Researcher: The target is a DUF6385 domain-containing protein from Actinomycetes.

Target sequence: MRESHTAILERRNALDHDHLTEPFECAWASEATFYVYPTGPGPAVRLRAECSADGQRWVPHGADTEVAADGSGARLPLSHFDGWLRLRLSRSDDSATTVAYDVYLTLKE

Starting nanobody, numbered sequentially along the chain: QVQLVESGGGLVQAGGSLRLSCAASGFTHSISVTAWYRQAPGKEREWVAAIFESSGSTKYADSVKGRFTISRDNAKNTVYLQMNSLKPEDTAVYYCYVLSGGQYWGQGTQVTVSA

In silico complex, binder last:
Amino acid sequence: MRESHTAILERRNALDHDHLTEPFECAWASEATFYVYPTGPGPAVRLRAECSADGQRWVPHGADTEVAADGSGARLPLSHFDGWLRLRLSRSDDSATTVAYDVYLTLKE
Amino acid sequence: QVQLVESGGGLVQAGGSLRLSCAASGFTHSISVTAWYRQAPGKEREWVAAIFESSGSTKYADSVKGRFTISRDNAKNTVYLQMNSLKPEDTAVYYCYVLSGGQYWGQGTQVTVSA
């Protein structure tokens, strides 16, 4: 049975700017999923995965989704990746808010 | 403070063997995955092998299957890479990697395989 392993990319990040998670080396993994959990309702947040062969130059993976304004979390599964992954997070507006976001990357053996 | 200390690199003739060690200390979260990567001059860093803490299972890149073995000594909190039947194309800096909430890298140890 293949097990899942979890990386913690962000804890309680307010996303007061467009944010890029730390590049994460994923070559050992067969599957990857980003999870984003807001602390409550707030601006919608667009999630776009990016990949890189060298950890320095990045292209869109093509997968994207959104953390809805109602405070639902989001799940972004990825296939067809090699090497490095990161997540780009963009808020729908820049108004002040008390909402923060946790970001996890789960990787499967 | 987190430390990953690699050792065991060196110069060896083709067909020979080396054993690399990665000693881990200072982690505040459970170690989930330990892996080896390598980077040859002018090439991208590439994954070589992984051992998964919970199950003890192992996984290998195709280029090293049957020649390399990753293993763990729980008593010493140390992971090994046994490299047999070495080829000149195995020449690289070998890096220990740990997933424990975040990702952590060792300093690297040089392996040189002469023809």

Modeller: None of these binders has been made or tested; all structures and binding effects are predictions.

Researcher: What happens with Ser30 to Asp, Glu53 to Lys, Ser57 to Asn and Gln103 to Leu together in the binder?

Modeller: This variant scores above the start and becomes the parent sequence. In CDR2, Asn57 keeps serine's hydrogen bond to target Glu109 and adds one to the backbone of target Met1. In CDR3, Leu103 gives up glutamine's bonds to the target backbone but still lies against target Phe24. Binder positions 30 and 53 make no lasting contact before or after. No single substitution can take the credit.

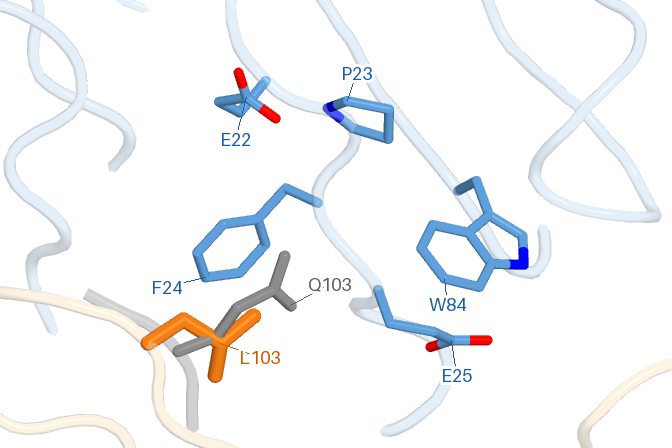
Gln103 to Leu near target Phe24 and Glu25, with the old side chain gray, the new one orange and target residues blue. Each close-up shows one of several predicted models, with close polar atoms joined by dashes; the text goes by what most predictions agree on, which may be fewer bonds.

Researcher: And Tyr97 to Ile with Gly101 to Arg, both in CDR3?

Modeller: Predicted affinity falls sharply, and the binder cannot be placed reliably. In the parent sequence, Tyr97 contacts and hydrogen-bonds to target Glu25 and Trp28, while Gly101 pairs backbones with target Ile8. Isoleucine lacks tyrosine's ring and hydroxyl, but either substitution could be responsible.

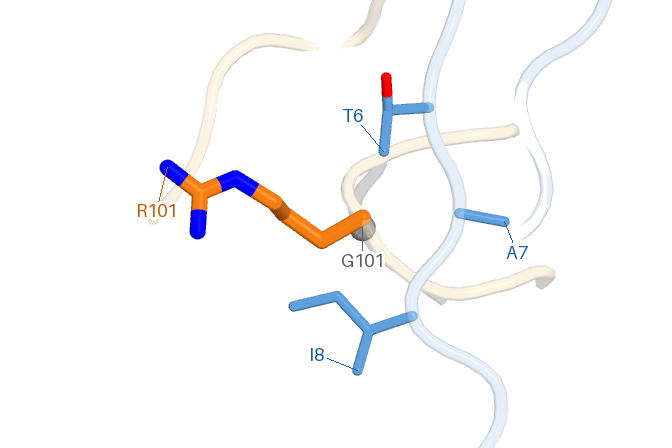
Gly101 to Arg beside target Thr6, Ala7 and Ile8.

Researcher: What about Ser55 to Glu in CDR2?

Modeller: It is predicted to be beneficial and is carried forward. Ser55 touches target Glu3 and bonds to target Glu109, whereas Glu55 has no stable contact. However, binder Lys53 and Ser54 gain backbone hydrogen bonds to Glu3, and binder Ser32 bonds to target His5. The benefit may come from the loop settling differently.

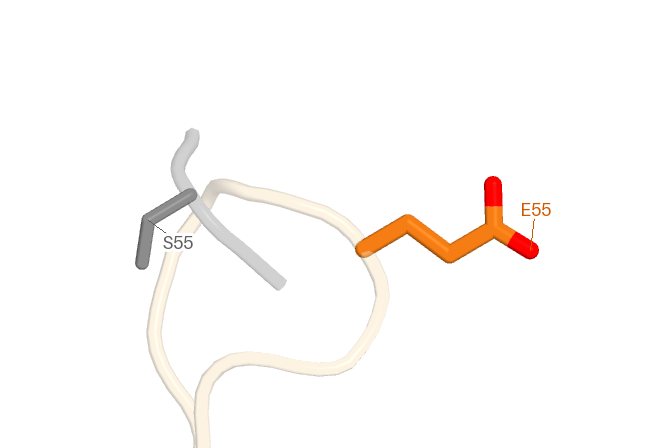
Ser55 to Glu, with the old binder laid onto the new pose and no target residue close enough to draw.

Researcher: Ser54 to Lys with Asn57 to Ser?

Modeller: The pair is predicted to bind worse. Binder Ser54 and Asn57 both hydrogen-bond to target Glu3 in the parent sequence. Lys54 merely touches it, and Ser57 bonds only to target Glu109. An opposite charge apparently does not make up for those bonds.

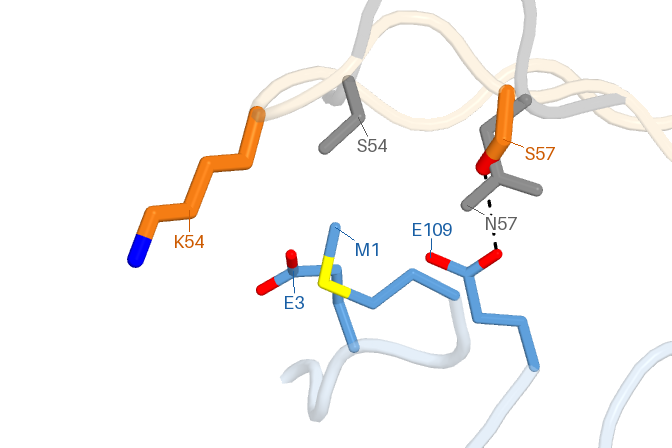
Ser54 to Lys and Asn57 to Ser near target Met1, Glu3 and Glu109.

Researcher: Asn57 to Arg alone?

Modeller: Predicted affinity falls. Arg57 forms a salt bridge with target Glu109 and bonds to the backbone of target Met1, but position 57's bond to target Glu3 disappears, as do the backbone bonds to Glu3 from binder Lys53 and Ser54. The long side chain may unsettle the loop.

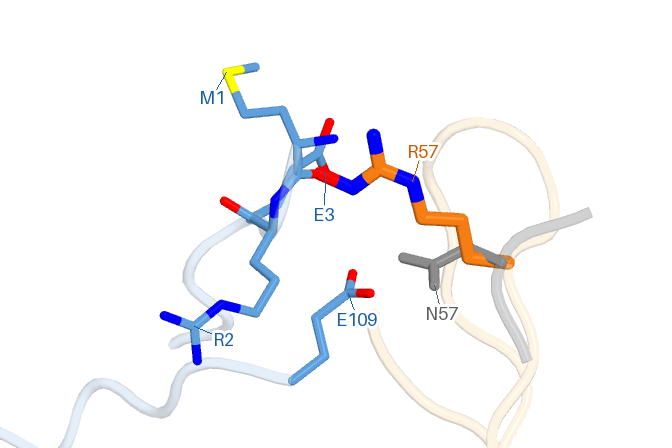
Asn57 to Arg near target Met1, Glu3 and Glu109.

Researcher: How does Leu103 to Met fare?

Modeller: It is predicted to be neutral, so leucine stays. The flexible methionine keeps the contact with target Phe24 and also reaches target Glu25 and Trp84. Other contacts come and go, including a lost bond from binder Lys53 to target Glu3. Touching more residues brings no net gain here.

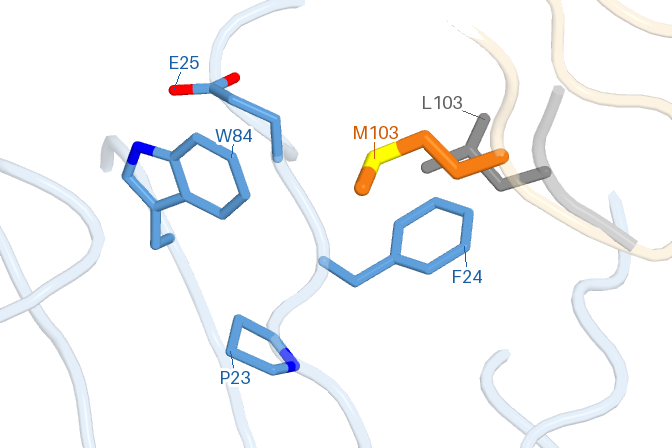
Leu103 to Met beside target Phe24, Glu25 and Trp84.

Researcher: Val33 to Leu, in CDR1?

Modeller: That scores far below the parent sequence, with no trustworthy binding arrangement. Val33 nestles against target His5 and Trp28, where a larger side chain may fit poorly.

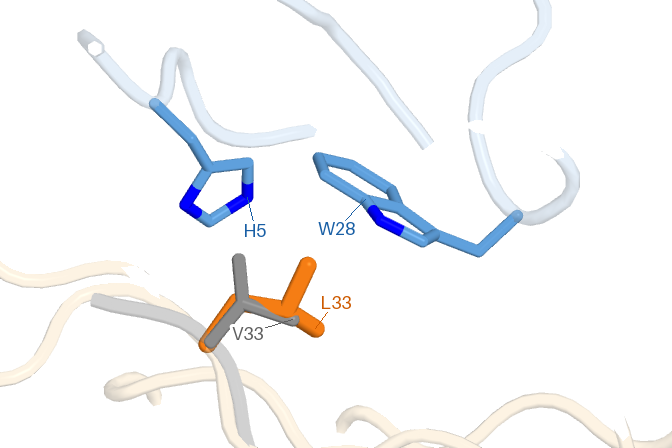
Val33 to Leu near target His5 and Trp28, with the variant laid onto the earlier pose.

Researcher: Gly101 to Ile with Gly102 to Arg?

Modeller: Predicted affinity rises, and this becomes the parent sequence. Ile101 preserves the backbone hydrogen bond with target Ile8 and adds side-chain contact. Arg102 also leans on Ile8, where glycine made no lasting contact. Covering this hydrophobic residue plausibly helps, though the two contributions cannot be separated.

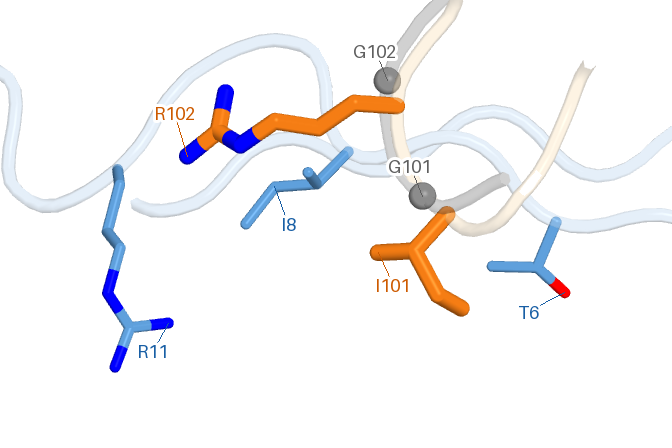
Gly101 to Ile and Gly102 to Arg near target Thr6, Ile8 and Arg11.

Researcher: Asn57 to His?

Modeller: The variant is predicted to bind worse. His57 retains the bond to target Glu109 and rests against it and target Glu3. Elsewhere, binder Lys53 loses its backbone bond to Glu3, and binder Arg45 its salt bridge with target Glu25. Like arginine, the ring may be too bulky here.

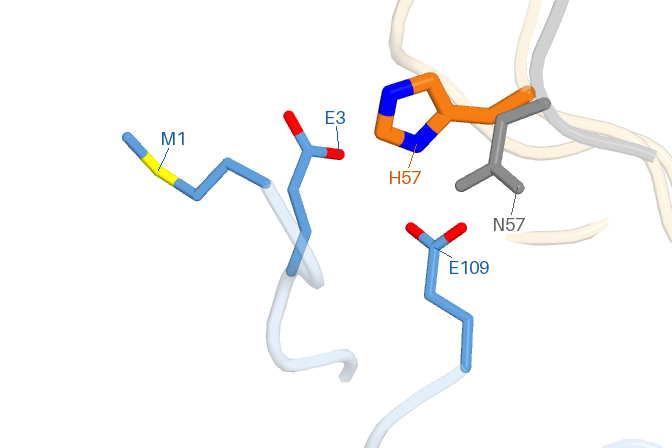
Asn57 to His near target Met1, Glu3 and Glu109.

Researcher: What of Ser32 to Gly, Phe52 to Tyr, Asn57 to Gln and Lys59 to Ala?

Modeller: Together they are predicted to be strongly deleterious, leaving the binder's placement uncertain. In the parent sequence, Phe52 lies against target His5, Trp28 and Glu109, Ser32 bonds to His5, and Asn57 to Glu109. Lys59 bonds to the Trp28 backbone, which alanine's side chain cannot do. Any of these changes could contribute.

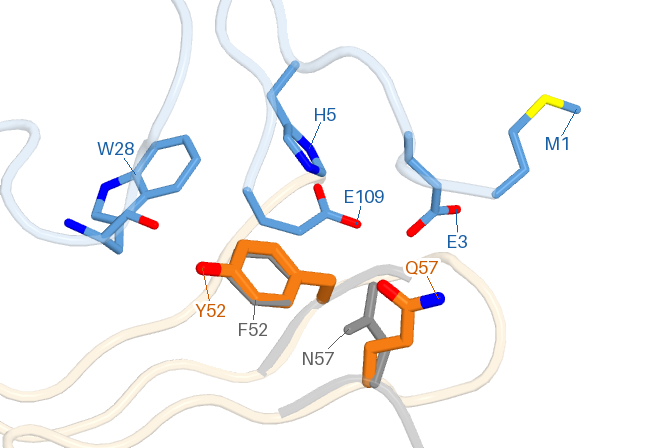
Phe52 to Tyr and Asn57 to Gln near target His5, Trp28 and Glu109, with the variant laid onto the earlier pose.

Researcher: Val33 to Ile?

Modeller: Predicted affinity falls steeply. Ile33 touches target His5 and Trp28 just as valine does, so the contacts do not explain it. Together with the leucine result, it suggests that even one extra carbon is too much.

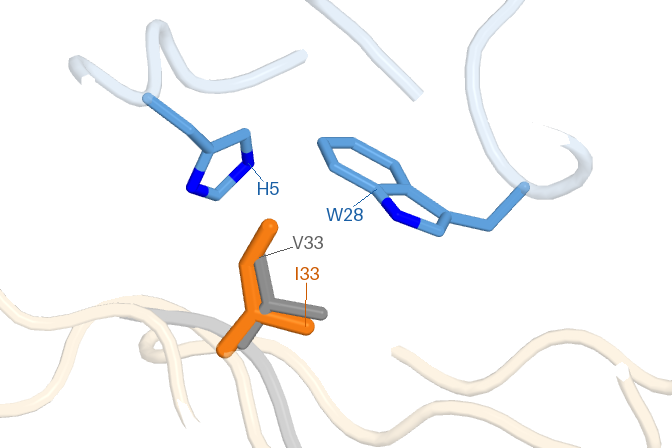
Val33 to Ile beside target His5 and Trp28.

Researcher: Ser32 to Gln, Lys53 to Asn, Leu99 to Asn and Leu103 to Ile?

Modeller: This variant scores far below the parent sequence and has no dependable modelled position. Binder Leu99 normally sits against target His5, Ala7 and Phe24, a largely nonpolar patch that probably suits asparagine poorly. The other substitutions alter partners of target His5, Glu3 and Phe24, so the cause stays open.

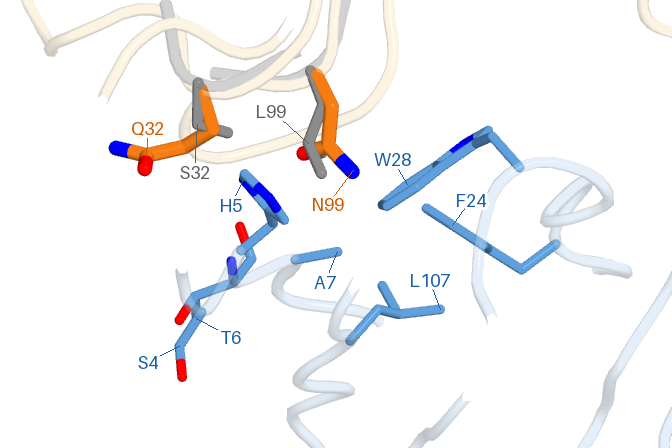
Leu99 to Asn and Ser32 to Gln near target His5, Ala7 and Phe24, with the variant laid onto the earlier pose.

Researcher: Tyr97 to Trp by itself?

Modeller: It is predicted to bind much worse, and the docking is unreliable. Tryptophan is aromatic too, but it is larger and lacks the hydroxyl. Tyrosine's fit and hydrogen bonding at target Glu25 and Trp28 seem hard to replace.

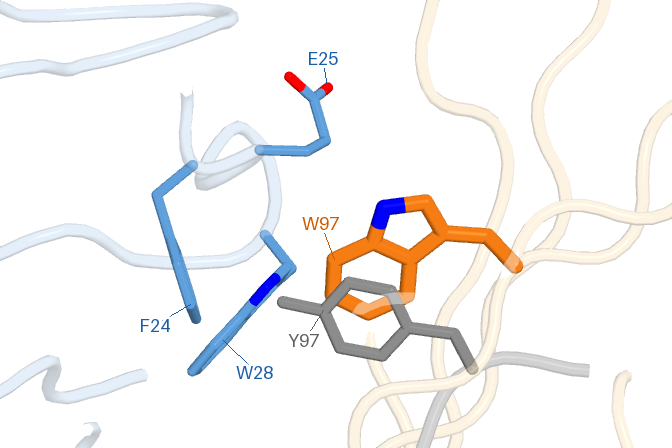
Tyr97 to Trp near target Phe24, Glu25 and Trp28.

Researcher: Ser32 to Gln, Tyr97 to Phe, Arg102 to Ile and Leu103 to Trp?

Modeller: Predicted affinity falls heavily, with no convincing arrangement of the complex. Phe97 removes the hydroxyl, while the other substitutions change the binder's partners for target His5, Ile8 and Phe24. That fits a need for tyrosine without isolating it.

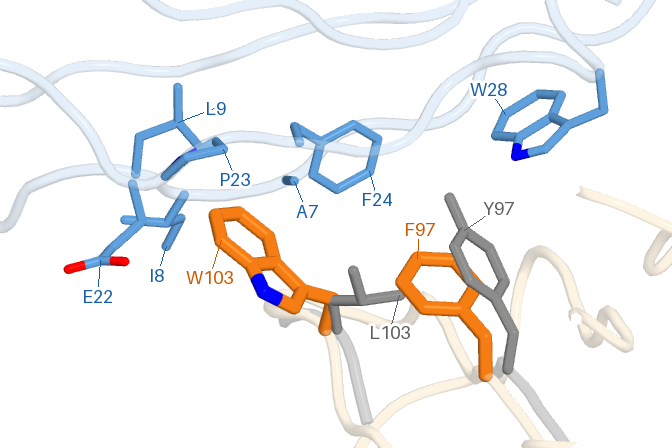
Tyr97 to Phe and Leu103 to Trp near target Ile8, Phe24 and Trp28.

Researcher: Lys53 to Glu, restoring the starting residue?

Modeller: The reversal is predicted to be strongly deleterious. Binder positions 53 and 54 lose their backbone bonds to target Glu3, and binder Glu55 now sits near that like charge. The Arg45 salt bridge to target Glu25 also goes. Lysine may help offset the negative charge around this loop.

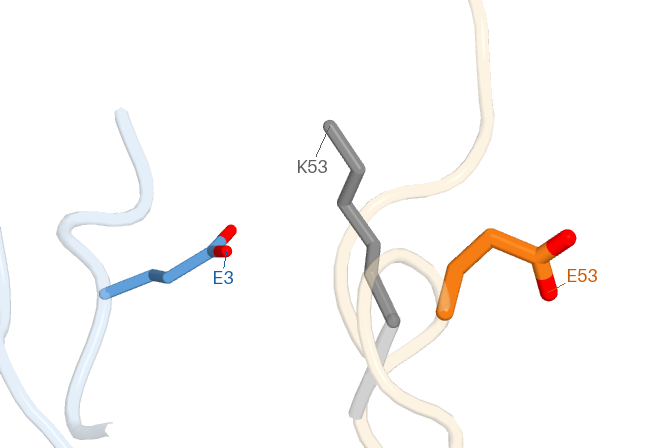
Lys53 to Glu near target Glu3.

Researcher: Val33 to Leu with Ser54 to Ala?

Modeller: The combination scores far below the parent sequence. Leu33 contacts target His5 and Trp28 here. Ala54 keeps the backbone bond to target Glu3 but loses serine's side-chain bond. Leu33 alone is already predicted to be very costly, so alanine's share is unclear.

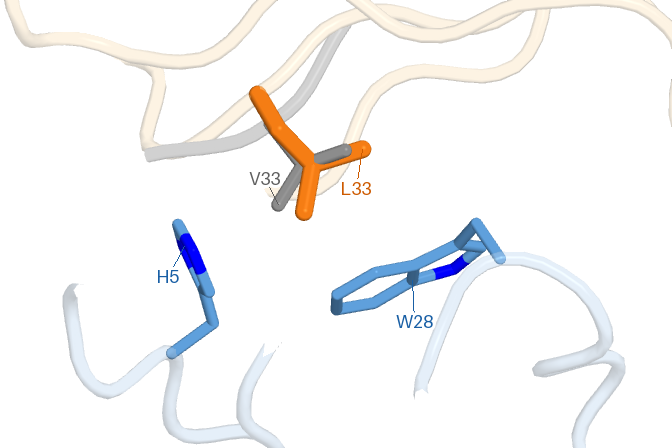
Val33 to Leu beside target His5 and Trp28.

Researcher: Ser32 to Arg, Val33 to Thr, Lys59 to Tyr and Ile101 to Thr?

Modeller: They are predicted to bind far worse, and the binder's position is unresolved. The threonines bring polar groups to sites facing target His5, Trp28 and Ile8. Arg32 adds bulk by His5, and Tyr59 replaces the lysine that bonds to the Trp28 backbone. Their effects cannot be untangled.

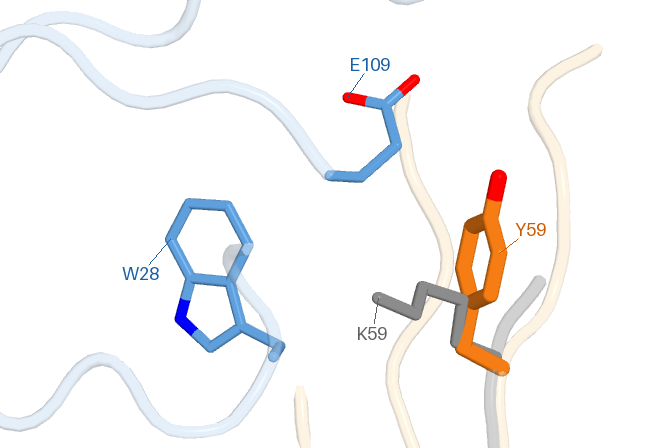
Lys59 to Tyr near target Trp28 and Glu109, with the variant laid onto the earlier pose.

Researcher: Ile101 to Val?

Modeller: Predicted affinity is essentially unchanged, and isoleucine stays. Valine keeps both the backbone bond and the side-chain contact with target Ile8, so a smaller branched hydrophobic residue seems sufficient.

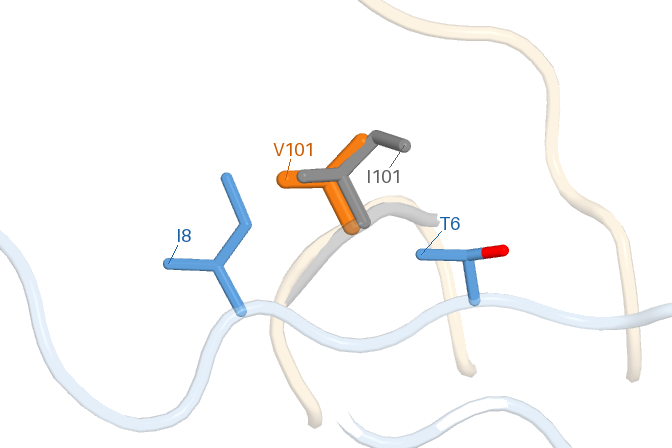
Ile101 to Val beside target Thr6 and Ile8.

Researcher: Ile101 to Asp with Arg102 to Gly?

Modeller: This scores far below the parent sequence. Both positions lose their hold on target Ile8, including the backbone bond. Charged aspartate probably suits that hydrophobic neighbor poorly, and glycine has no side chain to cover it.

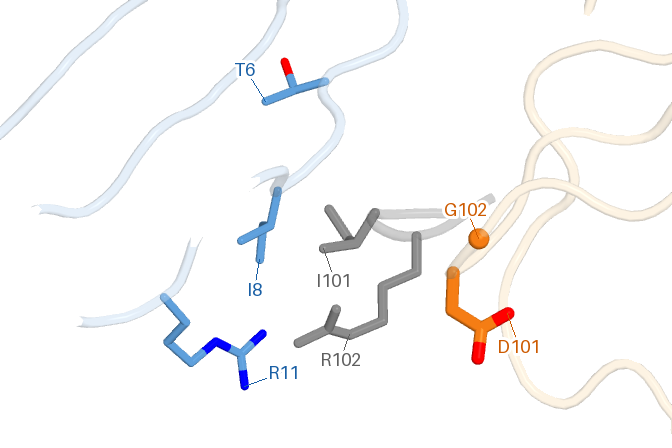
Ile101 to Asp and Arg102 to Gly near target Thr6, Ile8 and Arg11.

Researcher: Which design is best overall?

Modeller: The one carrying Asp30, Lys53, Glu55, Asn57, Ile101, Arg102 and Leu103. It is predicted to bind far better than the start, with a confidently modelled interface.

Final sequence: QVQLVESGGGLVQAGGSLRLSCAASGFTHDISVTAWYRQAPGKEREWVAAIFKSEGNTKYADSVKGRFTISRDNAKNTVYLQMNSLKPEDTAVYYCYVLSIRLYWGQGTQVTVSA

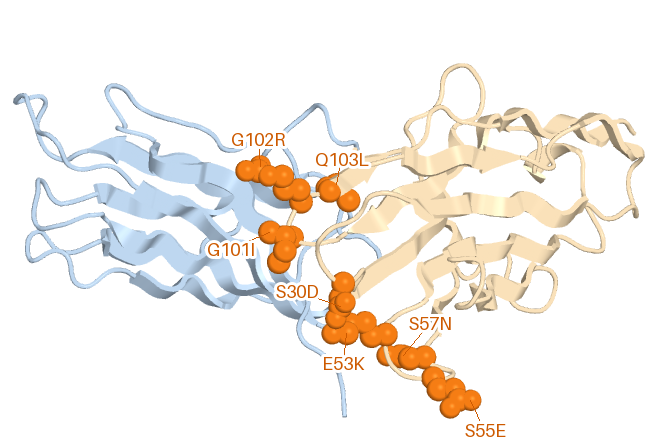
The final complex, with the target pale blue, the binder pale orange and side chains that differ from the start as orange spheres.

Researcher: What does this target want from a binder?

Modeller: The predictions favor a close fit around target His5, Phe24, Glu25 and Trp28. Binder Val33 and Tyr97 appear especially strict, supported by Ser32, Phe52, Lys59 and Leu99, which were changed only in combinations. Binder framework residues Tyr37, Arg45 and Trp105 meet Glu25, and Trp47 covers Trp28.

Near target Glu3 and Glu109, the favored binder loop has Lys53, Glu55 and the compact hydrogen-bonding residues Ser54 and Asn57. Target Ile8 is best met by backbone pairing and isoleucine or valine at binder position 101, alongside Arg102. Leucine or methionine at 103 suits target Phe24.

The predictions argue against larger side chains at binder position 33, replacing Tyr97, glutamate at 53, arginine or histidine at 57, and stripping away the contacts with target Ile8.